The target is a surface-adhesin protein E-like domain-containing protein from an unclassified Limnohabitans, possibly just one domain of it. Its binding site spans strands, loops and short helical stretches, with both greasy and charged side chains. The binder is a nanobody, and both chains are numbered sequentially, without an antibody numbering scheme. All structures and binding outcomes here come from computation, not measurement.

Target sequence: MKKVTALLVCLLLQPLGHAAWVYFDDGHGSSDDYYESTITPQGKTTVVKTFSAFSIVNRLPLYDAKVKGKVSQLVKFGSEQSSYEFDCKEKTVQLKSRVFYADREGKLVIISYKNNDKVIENDNSDFAKQFQKKPIYSDQSRNLKLMALACK

Starting nanobody: QVQLQESGGGLVQAGGSLRLSCAASGRTISDYIMGWFRQAPGKEREFVATINRSGDETYYTDSVKGRFTISRDNAKNTVYLQMNSLKPDDTAVYYCAAAKLLGGVVPDESLYNYWGQGTQVTVSS

In silico complex, binder last:
């Protein structure tokens, strides 16, 4: 009885245990790129999660909290995970969160950002502007591929 | 330069609670991402919890999720770690740390430039 029940519970929790990273070619070649296989519409919008493992050494500028535009540190990172929110009617994308990892496997978190961080919202730098809703244009092949996945 | 001083450590029985405080001086902590780290005897220092500058985003190591809560009071220039359901494995010296960075939460200890002296937490079985 309990063994059969445990199997049934695992099947009911399938989305928690069966999401997979699915490779896609974004056309640039500097990274291995994946999207999370479980894509759930949320009313007007849909969130797509991505993971990128970089084949080259990347450096992440970390900015001073007070002196606008001052880079406090450059850190090496090997991978990143992002959550993008797509509006299929307006054809817009918004970065909702980004996690940078030291390793290529996404195990050692360096820093994590979310779009609801009021400090980021009040900063008008190019980095902070990534967390704003933006239109998707025909020359943005990665965004078009991800929108096609989000807006099926 | 910000100076950090931890307090609130001590001896507590397993299942008990403690609240650590980290009082800052020299600078307001509103410019700093804050973190708690711990070092058990014979082990490397490890990440426990971090909180962004405004206090609305936090991140925890897996072993303390649901038991520990980091918070900050920028008006009192103080960061807290509420530790509930303590286990003997939580025994360590706890350190408060600060990083002057724009945005985010930071589990990576190498990005923290300012450190307190530490406070001992001992959880008896």
């Amino acid at each position: 009885m309990k063994k059969v029940t445990a199997l049934l519970v695992c099947l009911l929790l399938q989305p928690l245990g069966h999401a997979a990273w699915v490779y896609f070619d974004d056309g640039h070649g500097s990274s291995d790129d994946y999207y999370e296989s479980t894509i759930t519409p949320q009313g007007k919008t849909t969130v797509v999660k991505t993971f990128s493992a970089f084949s080259i050494v990347n450096r992440l500028p970390l900015y001073d909290a007070k002196v606008k535009g001052k880079v406090s540190q450059l850190v090496k990172f090997g991978s990143e995970q992002s959550s993008y929110e797509f509006d299929c009617k307006e054809k817009t994308v918004q970065l909702k969160s980004r996690v940078f990892y030291a390793d290529r496997e996404g195990k050692l978190v360096i820093i994590s950002y979310k779009n609801n961080d009021k400090v980021i919202e009040n900063d008008n730098s190019d980095f902070a502007k990534q967390f704003q809703k933006k239109p998707i244009y025909s020359d943005q092949s990665r965004n078009l591929k991800l929108m096609a996945l989000a807006c099926k | 330069q910000v100076q950090l001083q931890e307090s609130g450590g001590g001896l507590v029985q397993a299942g008990g609670s403690l609240r650590l405080s980290c009082a800052a001086s020299g600078r307001t902590i509103s410019d700093y991402i804050m973190g708690w780290f711990r070092q058990a005897p014979g082990k490397e220092r490890e990440f426990v919890a971090t909180i962004n500058r405004s206090g609305d985003e936090t991140y925890y190591t897996d072993s303390v999720k649901g038991r520990f809560t980091i918070s900050r009071d920028n008006a009192k220039n103080t960061v807290y770690l509420q530790m509930n359901s303590l286990k003997p494995d939580d025994t360590a010296v706890y350190y408060c740390a600060a990083a002057k960075l724009l945005g985010g939460v930071v589990p990576d200890e190498s990005l923290y430039n300012y450190w307190g002296q530490g406070t001992q937490v001992t959880v008896s079985s």

Each step makes changes to the nanobody and compares the result with the reference, the best design so far.

Step 1 is K100R/P107A, both in CDR3. K100 lies against target K66, and P107 against target V109. Our calculations indicate that the pair favors complex formation, and it becomes the reference. R100 adds a salt bridge to target D64, A107 adds a backbone hydrogen bond with target I110, and binder L111 reaches target V75. Unlike proline, alanine has a backbone NH to donate, which may explain part of the gain.

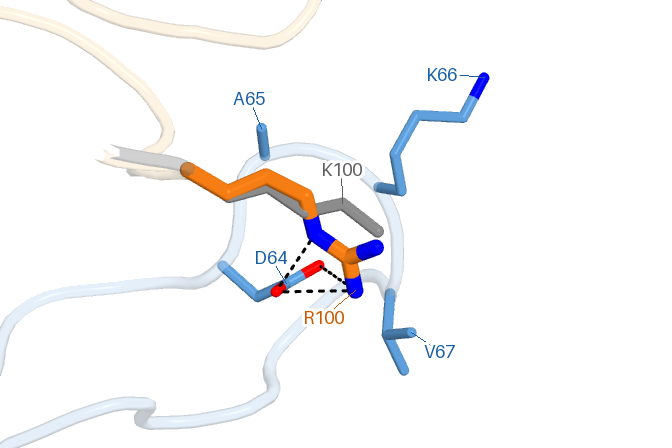
K100R near target D64 and K66, with the old side chain gray, the new one orange and target residues blue. In every panel, a dashed line is a polar contact in that particular model; the discussion ignores those that don't recur across predictions.

Step 2 is D31W/Y59D/L102I. In CDR1, D31 forms a salt bridge with target K66; in CDR2, Y59 touches target V109; in CDR3, L102 rests on target Y63, V119 and F127. Adding these changes should make binding weaker. W31 cannot form the bridge, D59 finds no lasting partner, and I102 trades V119 and F127 for A65 and N122. Any of these losses could contribute.

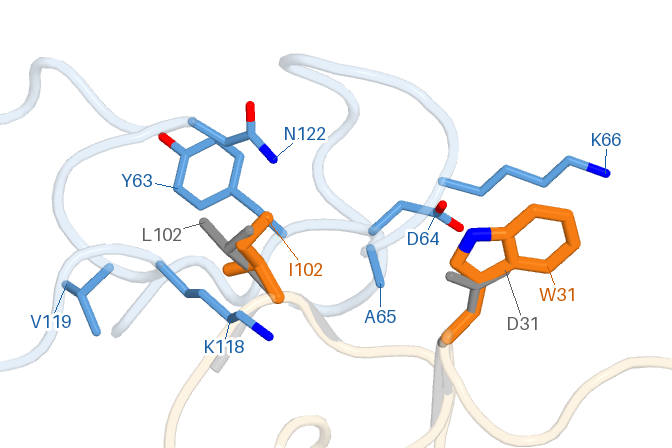
L102I and D31W near target Y63, K66, V119 and N122.

Step 3, L101V/L102V, shortens neighboring CDR3 leucines, which cover target L62 and the Y63 patch, respectively. It is a large predicted loss for binding. Both valines still make contact, but target F127 is no longer reached, and binder N52 loses its hydrogen bond to target D117. Shortening both probably leaves the surface less well filled.

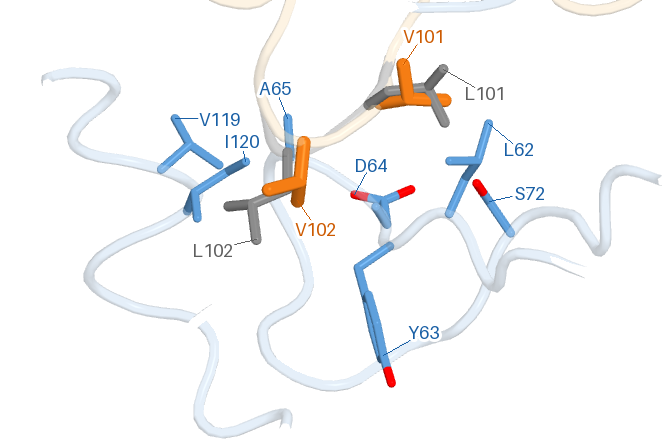
L102V and L101V near target L62, Y63 and V119.

Step 4, D31E/L101T, alters the partners of target K66 and L62. What it does, in the model, is sharply reduce binding. No reliable complex emerges. Glutamate keeps the charge, so polar threonine against a leucine is the likelier, though unproven, cause.

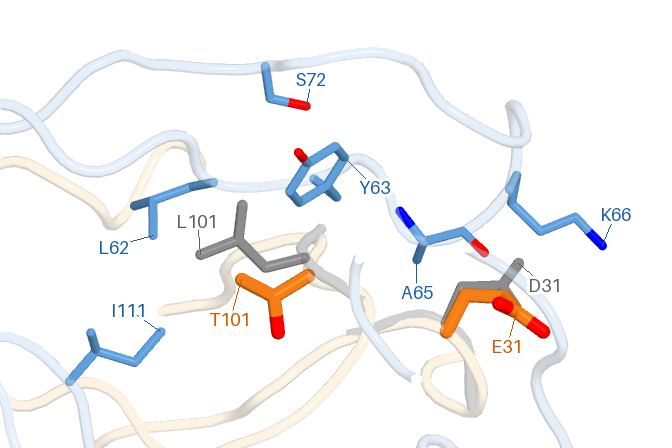
L101T and D31E overlaid on the earlier pose, near target L62 and K66.

Step 5 is G104S/V106H, in CDR3. The backbone of G104 hydrogen-bonds to target D117, while V106 sits on target I111. Engineered into the reference, the pair is predicted to loosen binding greatly, and the nanobody's placement becomes uncertain. The loop may need glycine's flexibility, or histidine may fit poorly against isoleucine.

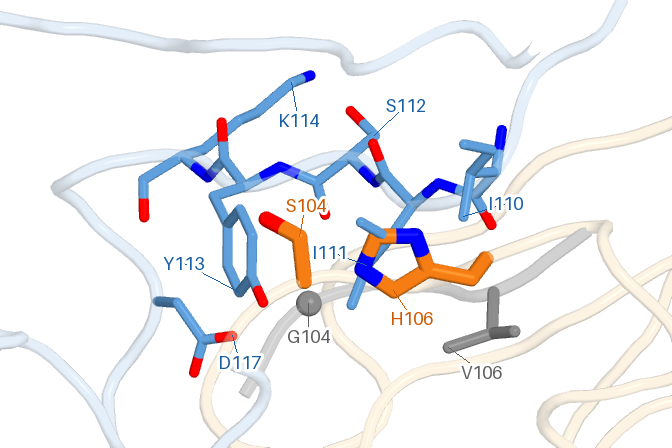
V106H and G104S overlaid on the earlier pose, near target I111 and D117.

Step 6 is R53Y/A107V. R53, in CDR2, leans on target A65 and V119; A107 meets target V109 and I110. The calculations indicate that these changes disfavor complex formation. V107 keeps alanine's contacts, but Y53 only grazes target A65 and K118, and binder N52 and L111 let go of target D117 and V75. The fit appears looser on both flanks.

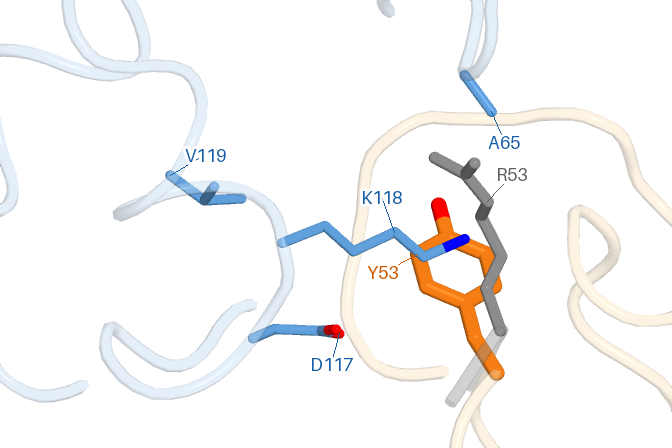
R53Y near target A65, K118 and V119.

Step 7, D31Q/N52Y/L111Q, replaces D31, the partner of target K66; N52, the CDR2 partner of target D117; and L111, the CDR3 residue covering target L62 and V75. Binding should become much weaker. No dependable pose remains, perhaps because a salt bridge, a hydrogen bond and a hydrophobic contact are disturbed together.

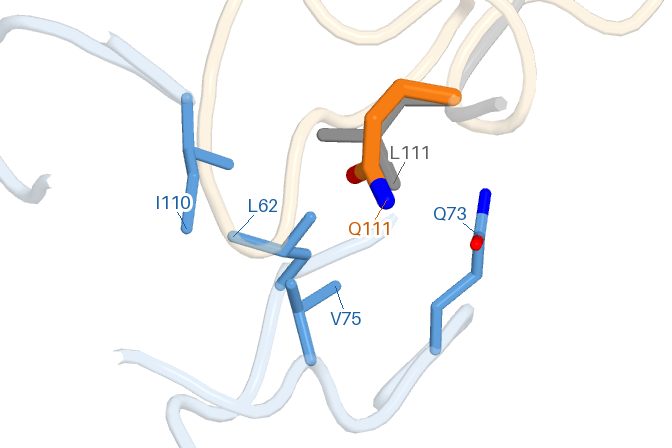
L111Q overlaid on the earlier pose, near target L62 and V75.

Step 8 is R53H/L102M/V105I. R53 and L102 share target V119, and V105, in CDR3, pairs its backbone with target S112. The trio is a major computed loss for binding. Although two of the changes are conservative, the model cannot place the binder convincingly, and the cause is unclear.

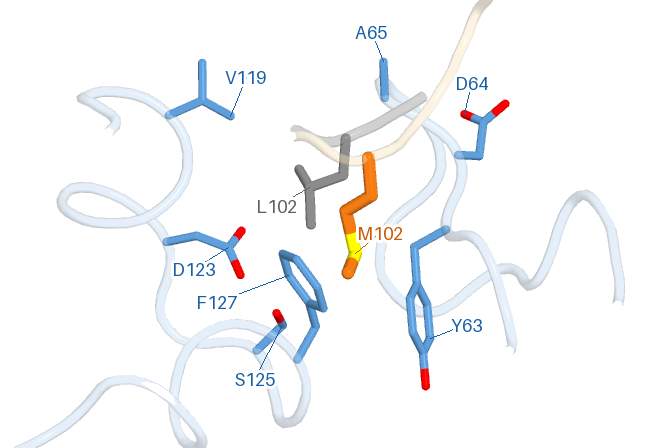
L102M overlaid on the earlier pose, near target Y63, V119 and F127.

Step 9 is G103M/L111S. G103, in CDR3, only brushes target I111, Y113 and D117, whereas L111 covers target L62 and V75. The predicted effect is to cut binding severely, leaving no trustworthy complex. Small, polar serine would cover that greasy pair poorly, but methionine's share is unknown.

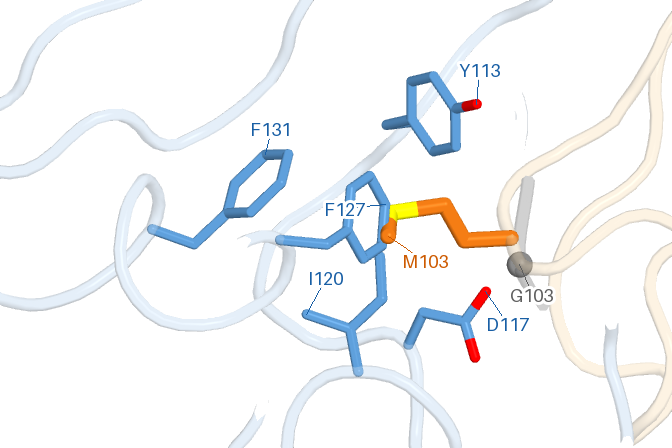
G103M overlaid on the earlier pose, near target Y113, I120 and F127.

Step 10 is R100V/V105S/A107W, at residues facing target D64, S112 and V109, respectively. Built into the reference, it is expected to loosen binding drastically. No clear arrangement is found; tryptophan may be too bulky where the two backbones run close together.

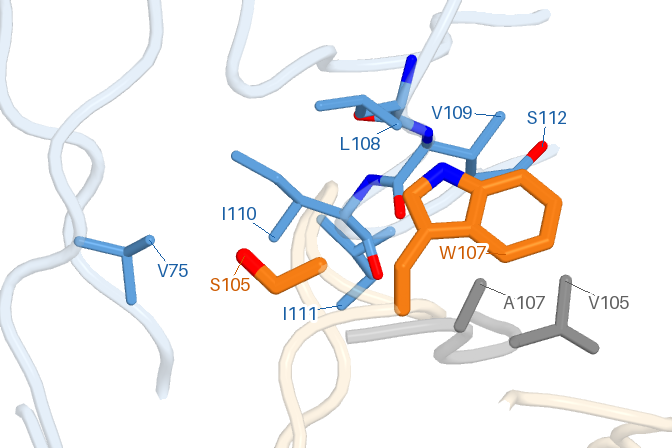
A107W and V105S overlaid on the earlier pose, near target V109, I110 and S112.

Step 11, N52L/L111F, changes the residues meeting target D117 and the L62/V75 pair. Our calculations indicate that it strongly disfavors complex formation, and the pose is doubtful. Leucine cannot replace asparagine's side-chain hydrogen bonding, and a rigid ring may be the wrong shape at 111.

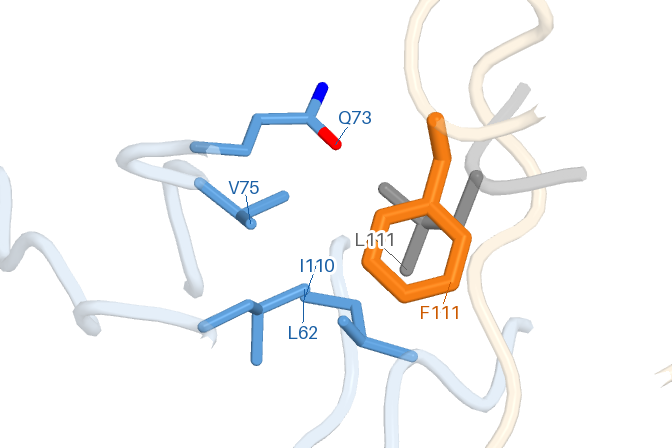
L111F near target L62, Q73 and V75.

Step 12, D31S/Y59V/L102Y, revisits the partners of target K66, V109 and Y63. Adding it should weaken binding. S31 hydrogen-bonds to K66, and Y102 adds target I120 and a hydrogen bond to target D123. However, the K66 salt bridge is gone, V59 has no stable contact, and binder L111 leaves target V75. Those losses apparently outweigh the additions.

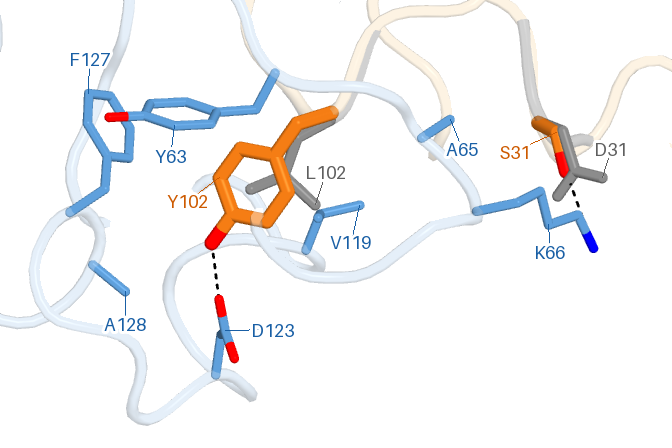
L102Y and D31S near target Y63, K66, D123 and F127.

Step 13 is D56M/R100Q/L102V. D56, in CDR2, skims target N116 and K118, R100 bridges to target D64, and L102 rests on the Y63 patch. The set is roughly binding-neutral in the prediction, so the reference stays. M56 remains peripheral, Q100 hydrogen-bonds to D64 and the backbone of target A65, and V102 keeps its backbone bond to Y63. The D64 salt bridge thus looks replaceable, and since V102 is tolerated here, suspicion for step 3 shifts toward L101V.

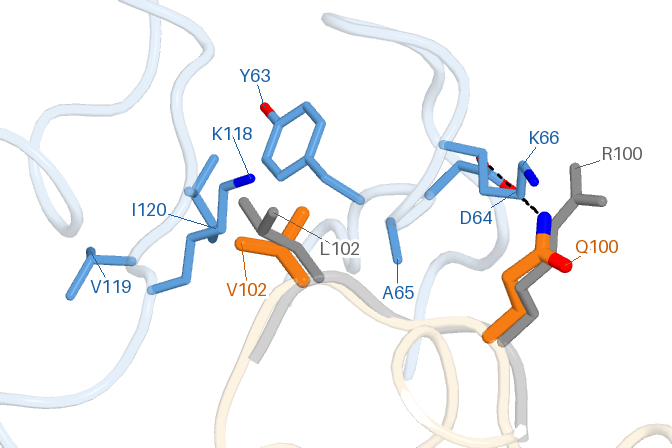
L102V and R100Q near target Y63, D64 and A65.

Step 14 is D108E/L111I. D108, in CDR3, pairs its backbone with target I110, and L111 covers target L62 and V75. What these changes do, by our calculations, is boost binding, and both join the reference. E108 and I111 retain those contacts, and I111 adds a backbone hydrogen bond to target Q73. Isoleucine may seat the loop better while remaining aliphatic, though neither change is tested alone.

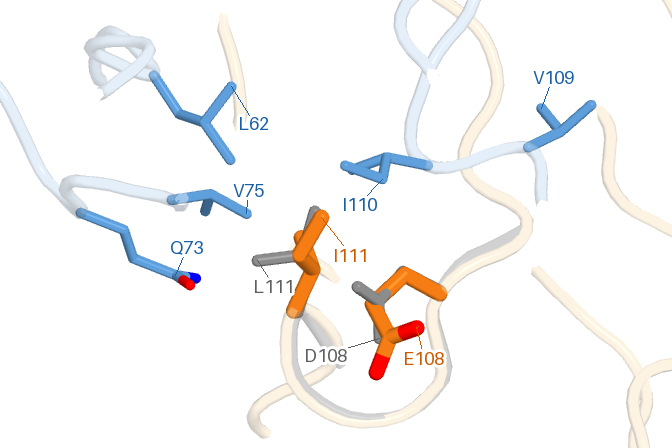
L111I and D108E near target L62, Q73, V75 and I110.

Step 15 is D31Q/N52R/A107M, at residues touching target K66, D117 and V109, respectively. Engineered into the reference, it loosens predicted binding markedly and yields no credible pose. Arginine might seem to suit D117, but its length, crowding at 107 or the lost charge at 31 could each interfere.

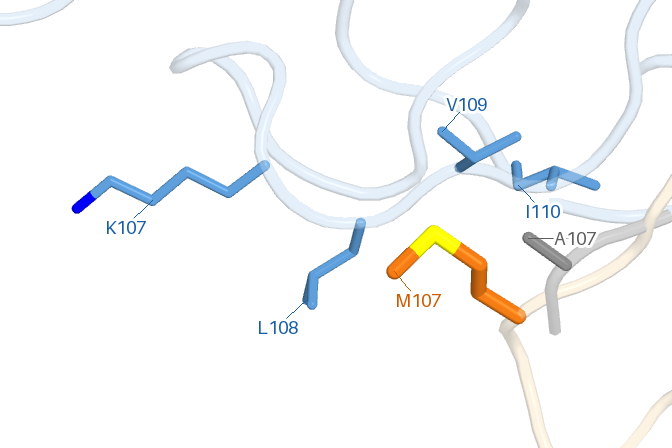
A107M near target V109 and I110.

Step 16 is D56A/L102F. D56 is at the interface's rim, while L102 contacts target Y63, V119, D123 and F127. The calculations indicate that the pair heavily disfavors complex formation. The nanobody shifts, A56 makes no persistent contact, and F102 meets target F100 and F127, losing the backbone bond to Y63. That displacement probably costs more than the aromatic contacts return.

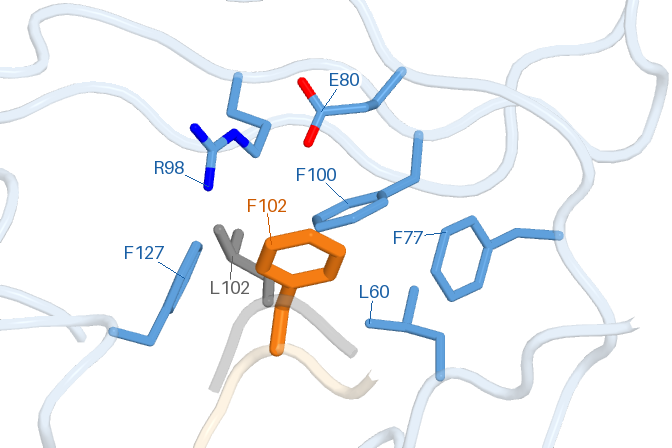
L102F with the old binder overlaid on the new pose, near target F100 and F127.

Step 17 is Y59M/R100L/G103H. Y59 touches target V109, R100 engages target D64 and K66, and G103 makes only glancing contact. Adding these changes should make binding tighter, and all are kept. M59 spans target V109 and S112, while L100 gives up the salt bridge and lies on target A65 and K66. H103 nestles among target Y113, V119, I120 and F127 and hydrogen-bonds to target D123; binder D56 also gains a hydrogen bond to the backbone of target K118. Histidine plausibly fills space that glycine left empty, but the credit cannot be divided.

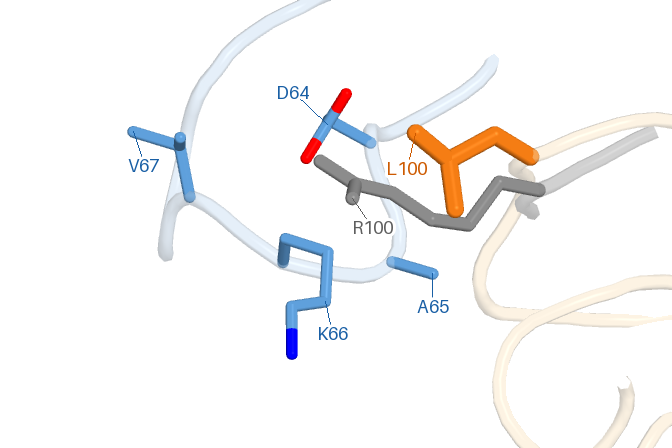
R100L near target D64, A65 and K66.

This design is the best overall, with a confidently modelled interface and far better predicted binding than the start. It carries Y59M/K100L/G103H/P107A/D108E/L111I.

Final nanobody: QVQLQESGGGLVQAGGSLRLSCAASGRTISDYIMGWFRQAPGKEREFVATINRSGDETMYTDSVKGRFTISRDNAKNTVYLQMNSLKPDDTAVYYCAAALLLHGVVAEESIYNYWGQGTQVTVSS

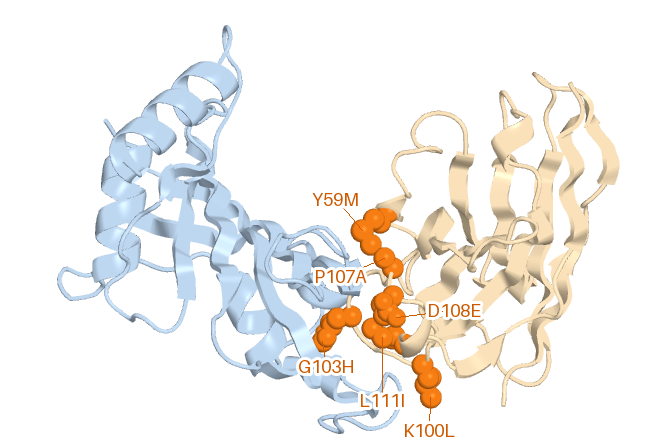
The final complex, with the target pale blue, the binder pale orange and the changed side chains as orange spheres.

For this target, the predictions favor a CDR3 whose backbone pairs with target Y63, S112 and I110 through binder positions 102, 105, 107 and 108. They favor aliphatic side chains at binder 101, 102, 106 and 111, small residues at 104 and 107, and at 103 a ring that can both pack and hydrogen-bond. Binder 100 needs no charge, and 59 does best with enough reach to touch target V109. Around this core, the best design keeps binder D31 and E57 opposite target K66 and K114, and N52 opposite target D117.

Because changes always come in groups, the cautions are tentative: avoid shrinking binder 101, bulk at 107, aromatics at 102, polar or aromatic residues at 111, and replacing D31 or N52.